The target is 12738_t:CDS:1, a protein from Ambispora, shown here as the chain or a domain of it: MSDKTYNVLYKPDTPSSVIDKHEADFKAQGAKVVRNKLYKGLMVTMPEANFTVFSAQKDPHIDTIEADGEVKTQ

The binder is a nanobody, numbered sequentially along its chain, and it starts as: QVQLQESGGGLVQAGGSLRLSCAASGTTFSLLNMGWYRQAPGKERELVAGILSDGDTGYADSVKSRFTISRDNAKNTVYLQMNSLKPEDTAVYYCAAARRGSLVVAYWGQGTQVTVSS

This is the structural model for those sequences.
Amino acid sequence: MSDKTYNVLYKPDTPSSVIDKHEADFKAQGAKVVRNKLYKGLMVTMPEANFTVFSAQKDPHIDTIEADGEVKTQ
Amino acid sequence: QVQLQESGGGLVQAGGSLRLSCAASGTTFSLLNMGWYRQAPGKERELVAGILSDGDTGYADSVKSRFTISRDNAKNTVYLQMNSLKPEDTAVYYCAAARRGSLVVAYWGQGTQVTVSS
């Protein structure tokens, strides 16, 4: 079992189109995705290797990434 | 159809060096974020090094200062220079690509074996 759950927190000024695209990309690979309705965030469950943490850490729209009790911030 | 083809793996003594190559076809290489992953027997596949389309790089702590990722957009190729190799580096090494702006790996290579003997 190599799936991890990531909580992706977006900056408040992030266009919804960016989040929509990320959500669609995750779902297209069979990830379990929950979109937060109270703040701009996605909770994603997928194999660790398929989530590009390196790219996510450099994304200008992402504030914080949390994975399995870890916090990775830009 | 996008294809990623690794080469350069093999058997090497501890302390030695290898250079892996990954040639990409069927897509606009300059728009890809590229990465090298590895999977040792009985372990999960893990990121080793990444290079963004703009050239920014990152490395796993276990390989920092020993491995260098680079890209040559004219040749549609990403490289992994592996120096000071340790038996712990023994794994199948996979080339991976994601489109710029994406958070998911879109393409994987077939893998190339690297074996480091003590």
């Amino acid at each position: 079992m190599s799936d991890k759950t990531y909580n992706v927190l977006y900056k408040p000024d992030t266009p919804s189109s960016v989040i929509d695209k990320h959500e669609a990309d995750f779902k297209a690979q069979g990830a379990k995705v929950v979109r937060n309705k109270l703040y701009k965030g996605l909770m994603v469950t997928m194999p660790e290797a398929n989530f590009t943490v390196f790219s996510a850490q450099k994304d200008p729209h992402i504030d914080t990434i949390e994975a399995d009790g870890e916090v990775k911030t830009q | 159809q996008v294809q990623l083809q690794e080469s350069g793996g093999g058997l090497v003594q501890a302390g030695g060096s290898l250079r892996l190559s990954c040639a990409a076809s069927g897509t606009t290489f300059s728009l890809l974020n590229m990465g090298w992953y590895r999977q040792a027997p009985g372990k999960e596949r893990e990121l080793v090094a990444g290079i963004l389309s703009d050239g920014d790089t990152g490395y796993a702590d276990s390989v920092k200062s020993r491995f260098t990722i680079s890209r040559d957009n004219a040749k549609n190729t990403v490289y992994l220079q592996m120096n000071s190799l340790k038996p712990e580096d023994t794994a199948v090494y996979y080339c991976a690509a994601a489109r710029r702006g994406s958070l998911v790996v879109a393409y994987w290579g077939q893998g190339t074996q690297v074996t480091v003997s003590s």

All structures and binding effects here are computed, not measured, and only experiments could confirm them.

## G50F + S102R

So if I introduce G50F in CDR2 and S102R in CDR3, does predicted binding go down? No, it goes up, by a plain margin, and this mutant becomes the parent sequence. Before the change, G50 only grazes the target's F54, and S102 makes passing contact with D25, T52 and S55. Afterwards F50 packs against F54, while R102 forms a salt bridge with D25 and lies along K21, despite the like charges there. A likely reason is that both positions trade a small side chain for one with far more to offer: an aromatic ring beside an aromatic ring, and a positive charge beside an acid. The two arrive together, so neither can claim the gain alone.

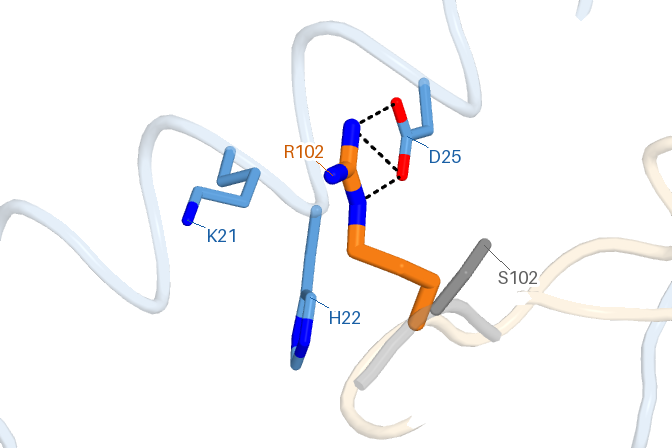
Close-up of S102R, with the old side chain in gray, the new one in orange and the target's K21, H22 and D25 in blue. Only one of the repeated predictions is pictured each time, with dashes for its possible hydrogen bonds; the text counts only contacts that most of the models share.

## T28I + G58K

How would T28I in CDR1 and G58K in CDR2 change the modelled interaction with the target? They would strengthen it, and by a large margin, so this mutant is the new parent sequence. Position 28 has no steady contact with the target before or after. Position 58 does change: glycine has no side chain to reach with, whereas the binder's K58 packs on the target's F54. The long, partly greasy lysine chain probably adds cover to that ring. Nearby, F50 now also touches T52, and D56 packs on F54 alongside its salt bridge with the target's K58. The contacts point towards G58K, but no mutant separates it from T28I.

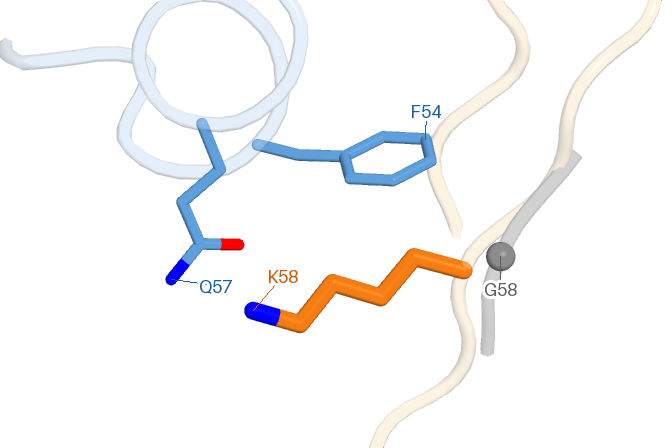
Close-up of G58K beside the target's F54 and Q57.

## K58M + V105S

Does the pair K58M, in CDR2, and V105S, in CDR3, raise, lower or preserve predicted binding? It lowers it, by a large margin, and the parent sequence stays. In the parent, the binder's K58 lies on F54. V105 packs on N50, and its backbone hydrogen-bonds with Q29 and N50. In the mutant, neither new side chain is placed firmly enough for its contacts to be read. One plausible cost is at 105, where serine is smaller and more polar than valine and offers less surface for packing. Methionine also gives up lysine's charge, and the pair doesn't tell us which loss matters more.

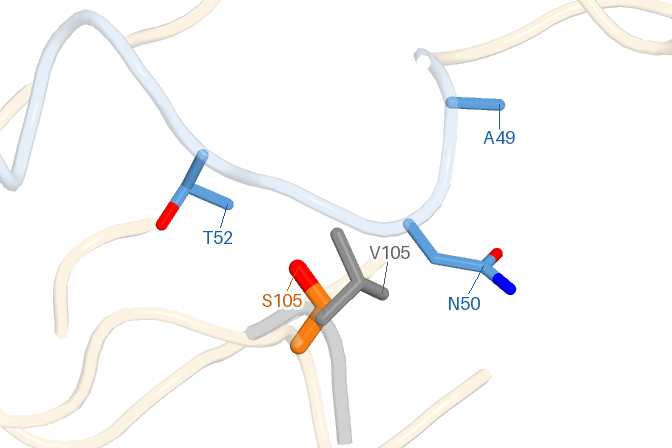
Close-up of V105S beside the target's A49, N50 and T52.

## D56N + R102K

Would D56N in CDR2 with R102K in CDR3 help or hurt the predicted interaction? Hurt, and badly, so the parent sequence is kept. D56 begins with a salt bridge to the target's K58 and packing on F54. N56 keeps the packing but, being uncharged, cannot keep the salt bridge. At 102, lysine still pairs with D25, yet it no longer packs on K21 as arginine does. The lost charge pair at 56 is probably part of the damage, though the change at 102 may share the blame.

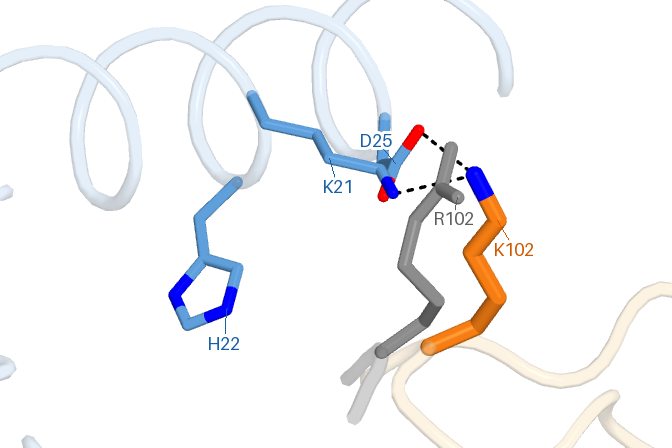
Close-up of R102K beside the target's K21, H22 and D25.

## F50G + L52F

So if I introduce F50G and L52F, both in CDR2, does predicted binding go down? Yes, it drops a long way, and the parent sequence stands. These neighbours share F54: F50 packs on it and on T52, while L52 packs on it and on S55 and the target's K58. In the mutant, neither position settles into a pose that can be trusted. Glycine has no side chain with which to cover F54, and phenylalanine is bulkier than the leucine it replaces. Moving the aromatic ring from 50 to 52 is evidently not an even swap in the model, though the pair can't say which half does the harm.

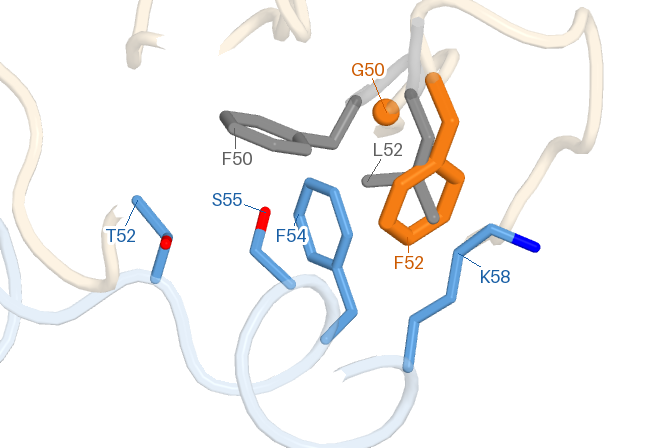
Close-up of F50G and L52F beside the target's T52, F54, S55 and K58.

## R99K + R102S

How would R99K and R102S, both in CDR3, change the modelled interaction? They would weaken it, plainly but not drastically, and the parent sequence remains. Residue 99 has no steady contact with the target as arginine or as lysine. Residue 102 loses its salt bridge with D25 and its packing on K21, and S102 merely brushes D25, T52 and S55. The backbone hydrogen bond from V105 to Q29 disappears too. Serine is short and uncharged, so it can't replace arginine's pairing with the acid, which probably explains much of the drop.

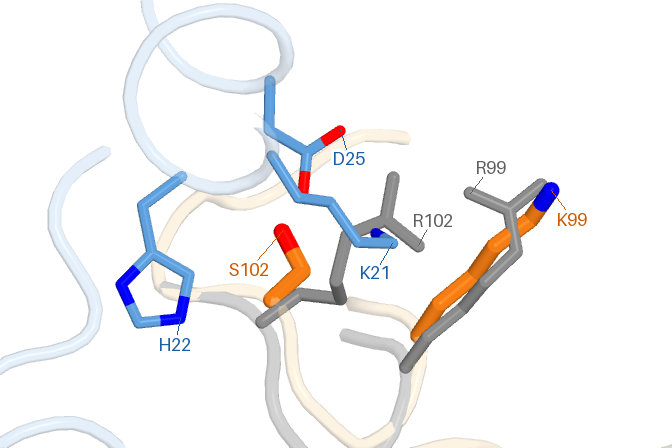
Close-up of R99K and R102S beside the target's K21, H22 and D25.

## R102S + L103V

Does R102S with L103V, side by side in CDR3, raise, lower or preserve predicted binding? It lowers it, by a large margin, so the parent sequence holds. S102 again gives up the salt bridge with D25. L103 sits in a pocket-like cluster of contacts with H22, F26, F51, A56 and I62. V103 keeps all of them except I62, and its backbone hydrogen bonds with T52 survive. N33, over in CDR1, loses its hydrogen bond to S55. Valine is one carbon shorter than leucine, which may be why I62 is no longer reached, but the two replacements can't be weighed separately.

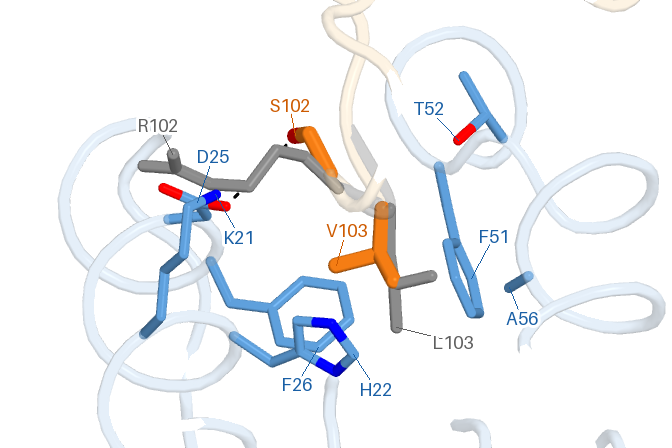
Close-up of R102S and L103V beside the target's K21, H22, D25, F26, F51, T52 and A56.

## L52Y + V105L

Would L52Y in CDR2 with V105L in CDR3 help or hurt the predicted interaction? Hurt, by a large margin, and the parent sequence is unchanged. Some contacts actually look attractive: Y52 gains a hydrogen bond to the backbone of F54 and still packs on F54 and the target's K58, while the binder's D54 picks up a salt bridge with that same lysine. But Y52 drops S55, and L105 loses both the backbone bond to Q29 and the packing on N50. Elsewhere, Y37 lets go of A49 and F50 of T52. Larger side chains at both positions may disturb the surrounding fit, at a cost the new bonds don't repay.

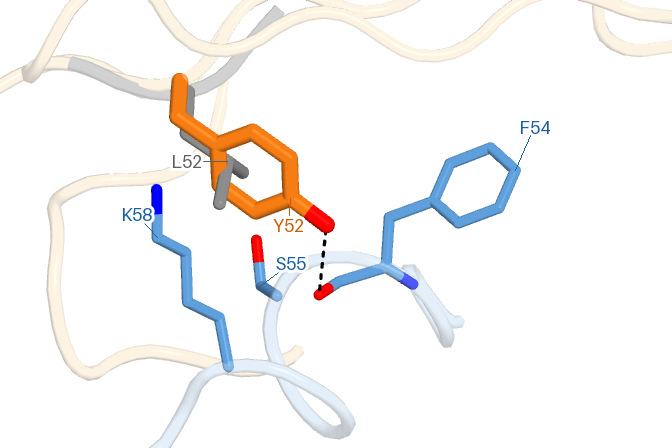
Close-up of L52Y beside the target's F54, S55 and K58.

## V105F + A106L

So if I introduce V105F and A106L, neighbours in CDR3, does predicted binding go down? Yes, it falls far, and the parent sequence stays in place. V105 starts with packing on N50 and backbone hydrogen bonds to Q29 and N50, whereas A106 has no steady contact with the target. After the change, neither residue has a pose clear enough to interpret. Both replacements add considerable bulk, and the likeliest reading is that this stretch has little room for it. Which one does more harm stays open.

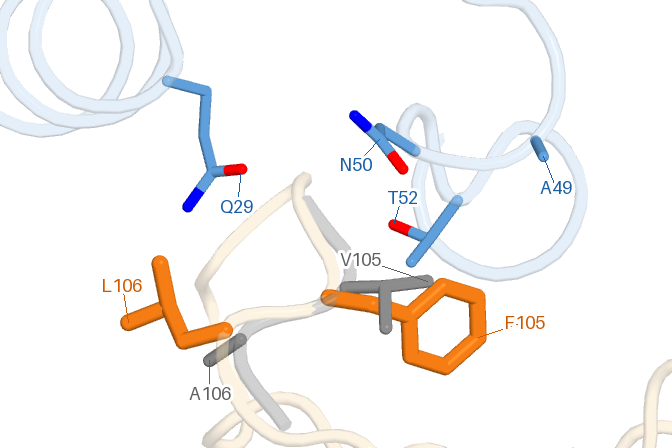
Close-up of V105F and A106L beside the target's Q29, A49, N50 and T52.

## R100P + R102S

How would R100P and R102S, both in CDR3, change the modelled interaction? They would weaken it severely, so the parent sequence remains. Residue 100 has no steady target contact in either form. S102 this time makes a hydrogen bond to D25, but the salt bridge and the packing on K21 are gone, as is N33's bond to S55. Proline restricts the backbone, so it may upset the loop without touching the target itself. That is only an inference, since the loss at 102 comes with it.

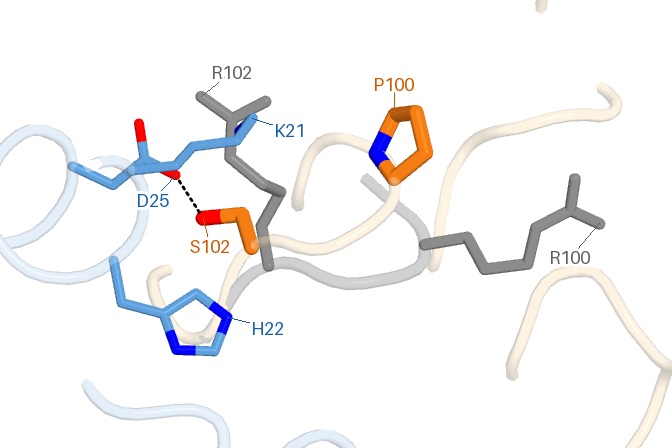
Close-up of R100P and R102S beside the target's K21, H22 and D25.

## N33E + F50Y

Does N33E in CDR1 with F50Y in CDR2 raise, lower or preserve predicted binding? It lowers it, by a plain margin, and the parent sequence is retained. Yet the listed contacts look the same: residue 33 still hydrogen-bonds to S55, and residue 50 still packs on T52 and F54. Contacts alone therefore don't explain the result. The replacements do bring a negative charge at 33 and a polar hydroxyl at 50, and either could carry a cost that a contact list misses.

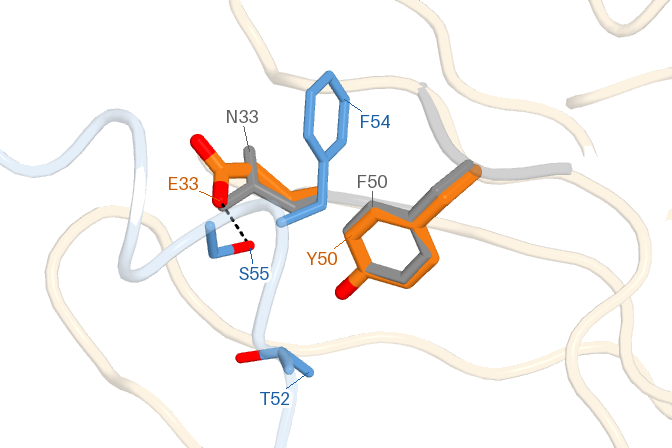
Close-up of N33E and F50Y beside the target's T52, F54 and S55.

## L52I + K58R

Would L52I with K58R, both in CDR2, help or hurt the predicted interaction? Hurt, plainly, and the parent sequence is kept. The binder's R58 still packs on F54 and adds a hydrogen bond to Q57, and D56 now packs on the target's K58. Against that, I52 keeps F54 and the target's K58 but loses S55. Isoleucine is as greasy as leucine but branches differently, so shape may matter at 52. The gains at 58 don't make up the difference.

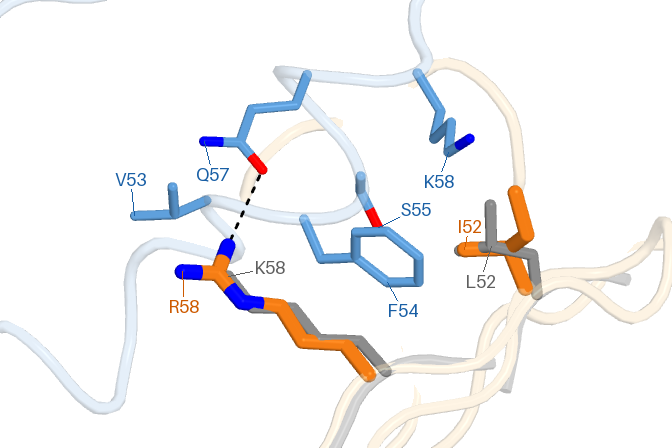
Close-up of L52I and K58R beside the target's V53, F54, S55, Q57 and K58.

## I28T + R102S

So if I introduce I28T in CDR1 and R102S in CDR3, does predicted binding go down? Yes, by a plain margin, and the parent sequence stands. Position 28 touches nothing steadily on the target in either form. S102 hydrogen-bonds to D25, where R102 has a salt bridge plus packing on K21. Giving up a full charge pair for a neutral contact is the likeliest cost, though a contribution from 28 can't be excluded.

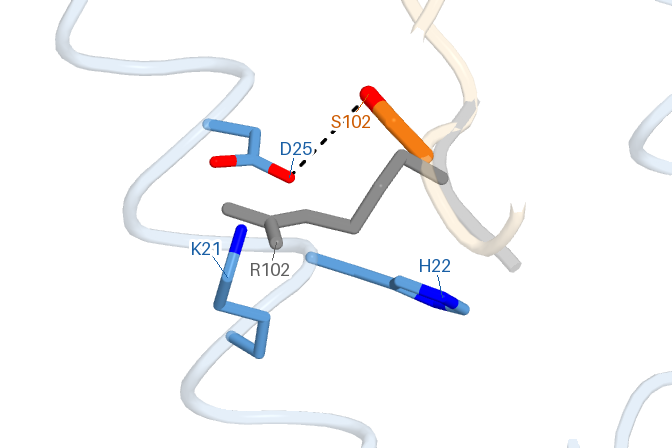
Close-up of R102S beside the target's K21, H22 and D25.

## F50L + R102K

How would F50L in CDR2 and R102K in CDR3 change the modelled interaction? They would weaken it, by a large margin, so the parent sequence stays. F50 packs on T52 and F54, and R102 engages D25 and K21. Neither replacement is modelled confidently enough for its contacts to be read. Leucine is greasy but not aromatic, so it may be a poorer partner for F54's ring; the role of lysine at 102 remains tangled up with it.

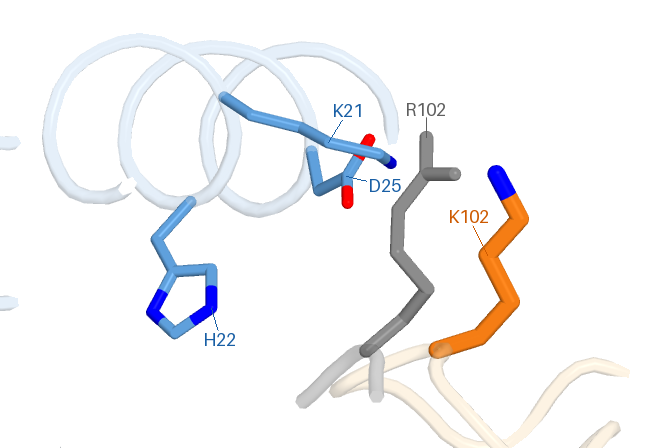
Close-up of R102K beside the target's K21, H22 and D25.

## D56Y + R102S

Does D56Y in CDR2 with R102S in CDR3 raise, lower or preserve predicted binding? It lowers it, by a large margin, and the parent sequence is unchanged. Y56 packs on the target's K58 but has no negative charge to pair with it, and the contact with F54 goes too. S102 keeps a hydrogen bond to D25 in place of the salt bridge. The mutant thus loses two charge pairs at once, which probably accounts for much of the fall.

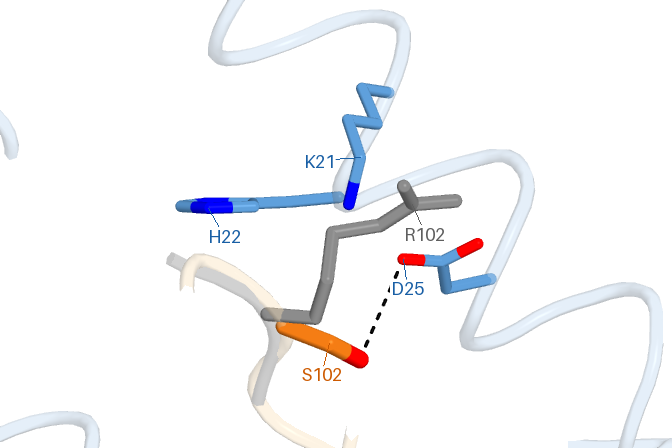
Close-up of R102S beside the target's K21, H22 and D25.

## N33V + T57Y

Would N33V in CDR1 with T57Y in CDR2 help or hurt the predicted interaction? Hurt, by a large margin, so the parent sequence holds once more. N33 hydrogen-bonds to S55, and T57 only grazes F54. In the mutant, neither residue is placed reliably. Valine's side chain can't form a hydrogen bond, so losing the link to S55 is a reasonable suspect, but the much larger tyrosine at 57 may contribute.

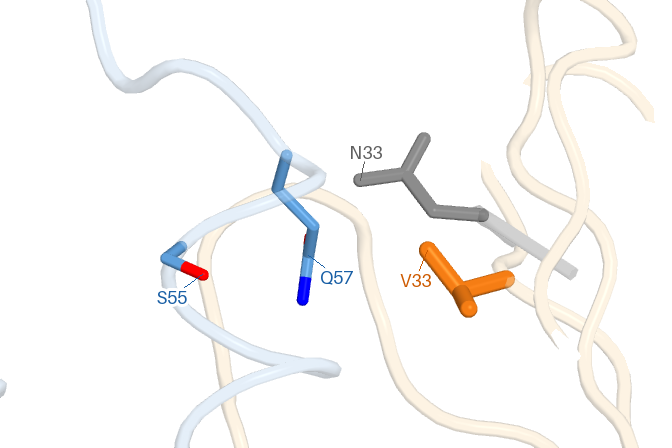
Close-up of N33V beside the target's S55 and Q57.

## What this target wants

The best design carries G50F, S102R, T28I and G58K, and its predicted binding is far stronger than the starting nanobody's: QVQLQESGGGLVQAGGSLRLSCAASGTIFSLLNMGWYRQAPGKERELVAFILSDGDTKYADSVKSRFTISRDNAKNTVYLQMNSLKPEDTAVYYCAAARRGRLVVAYWGQGTQVTVSS

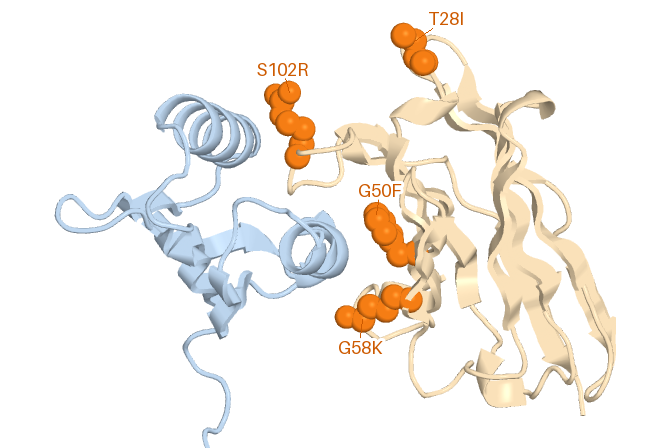
The whole final complex, with the target in pale blue, the binder in pale orange and the side chains that differ from the start as orange spheres.

What do the predictions favor? First, a CDR2 surface built around the target's F54. They favor phenylalanine at 50, where glycine, leucine and tyrosine all appear in weaker mutants, and leucine at 52, where phenylalanine, tyrosine and isoleucine do no better. At 58 they favor a long, positively charged side chain: lysine arrives with a large gain, and arginine, though it keeps the F54 contact, comes in a weaker pair.

Second, they favor opposite charges in two places: an acid at 56 facing the target's K58, and arginine at 102 facing D25. Serine at 102 accompanies a loss every time it returns, and lysine does too, even when its salt bridge survives.

Third, CDR3 needs a snug greasy core. Leucine at 103 fills the cluster around H22, F26, F51, A56 and I62, and valine at 105 sits by N50, where serine, leucine and phenylalanine all come with large losses. Asparagine at 33, bonded to S55, is also worth keeping.

What is best avoided, then, is bulk at 105, lost charge at 56 or 102, and a missing ring at 50. Nearly every replacement was tested as half of a pair, so these are well-supported leanings, not isolated effects.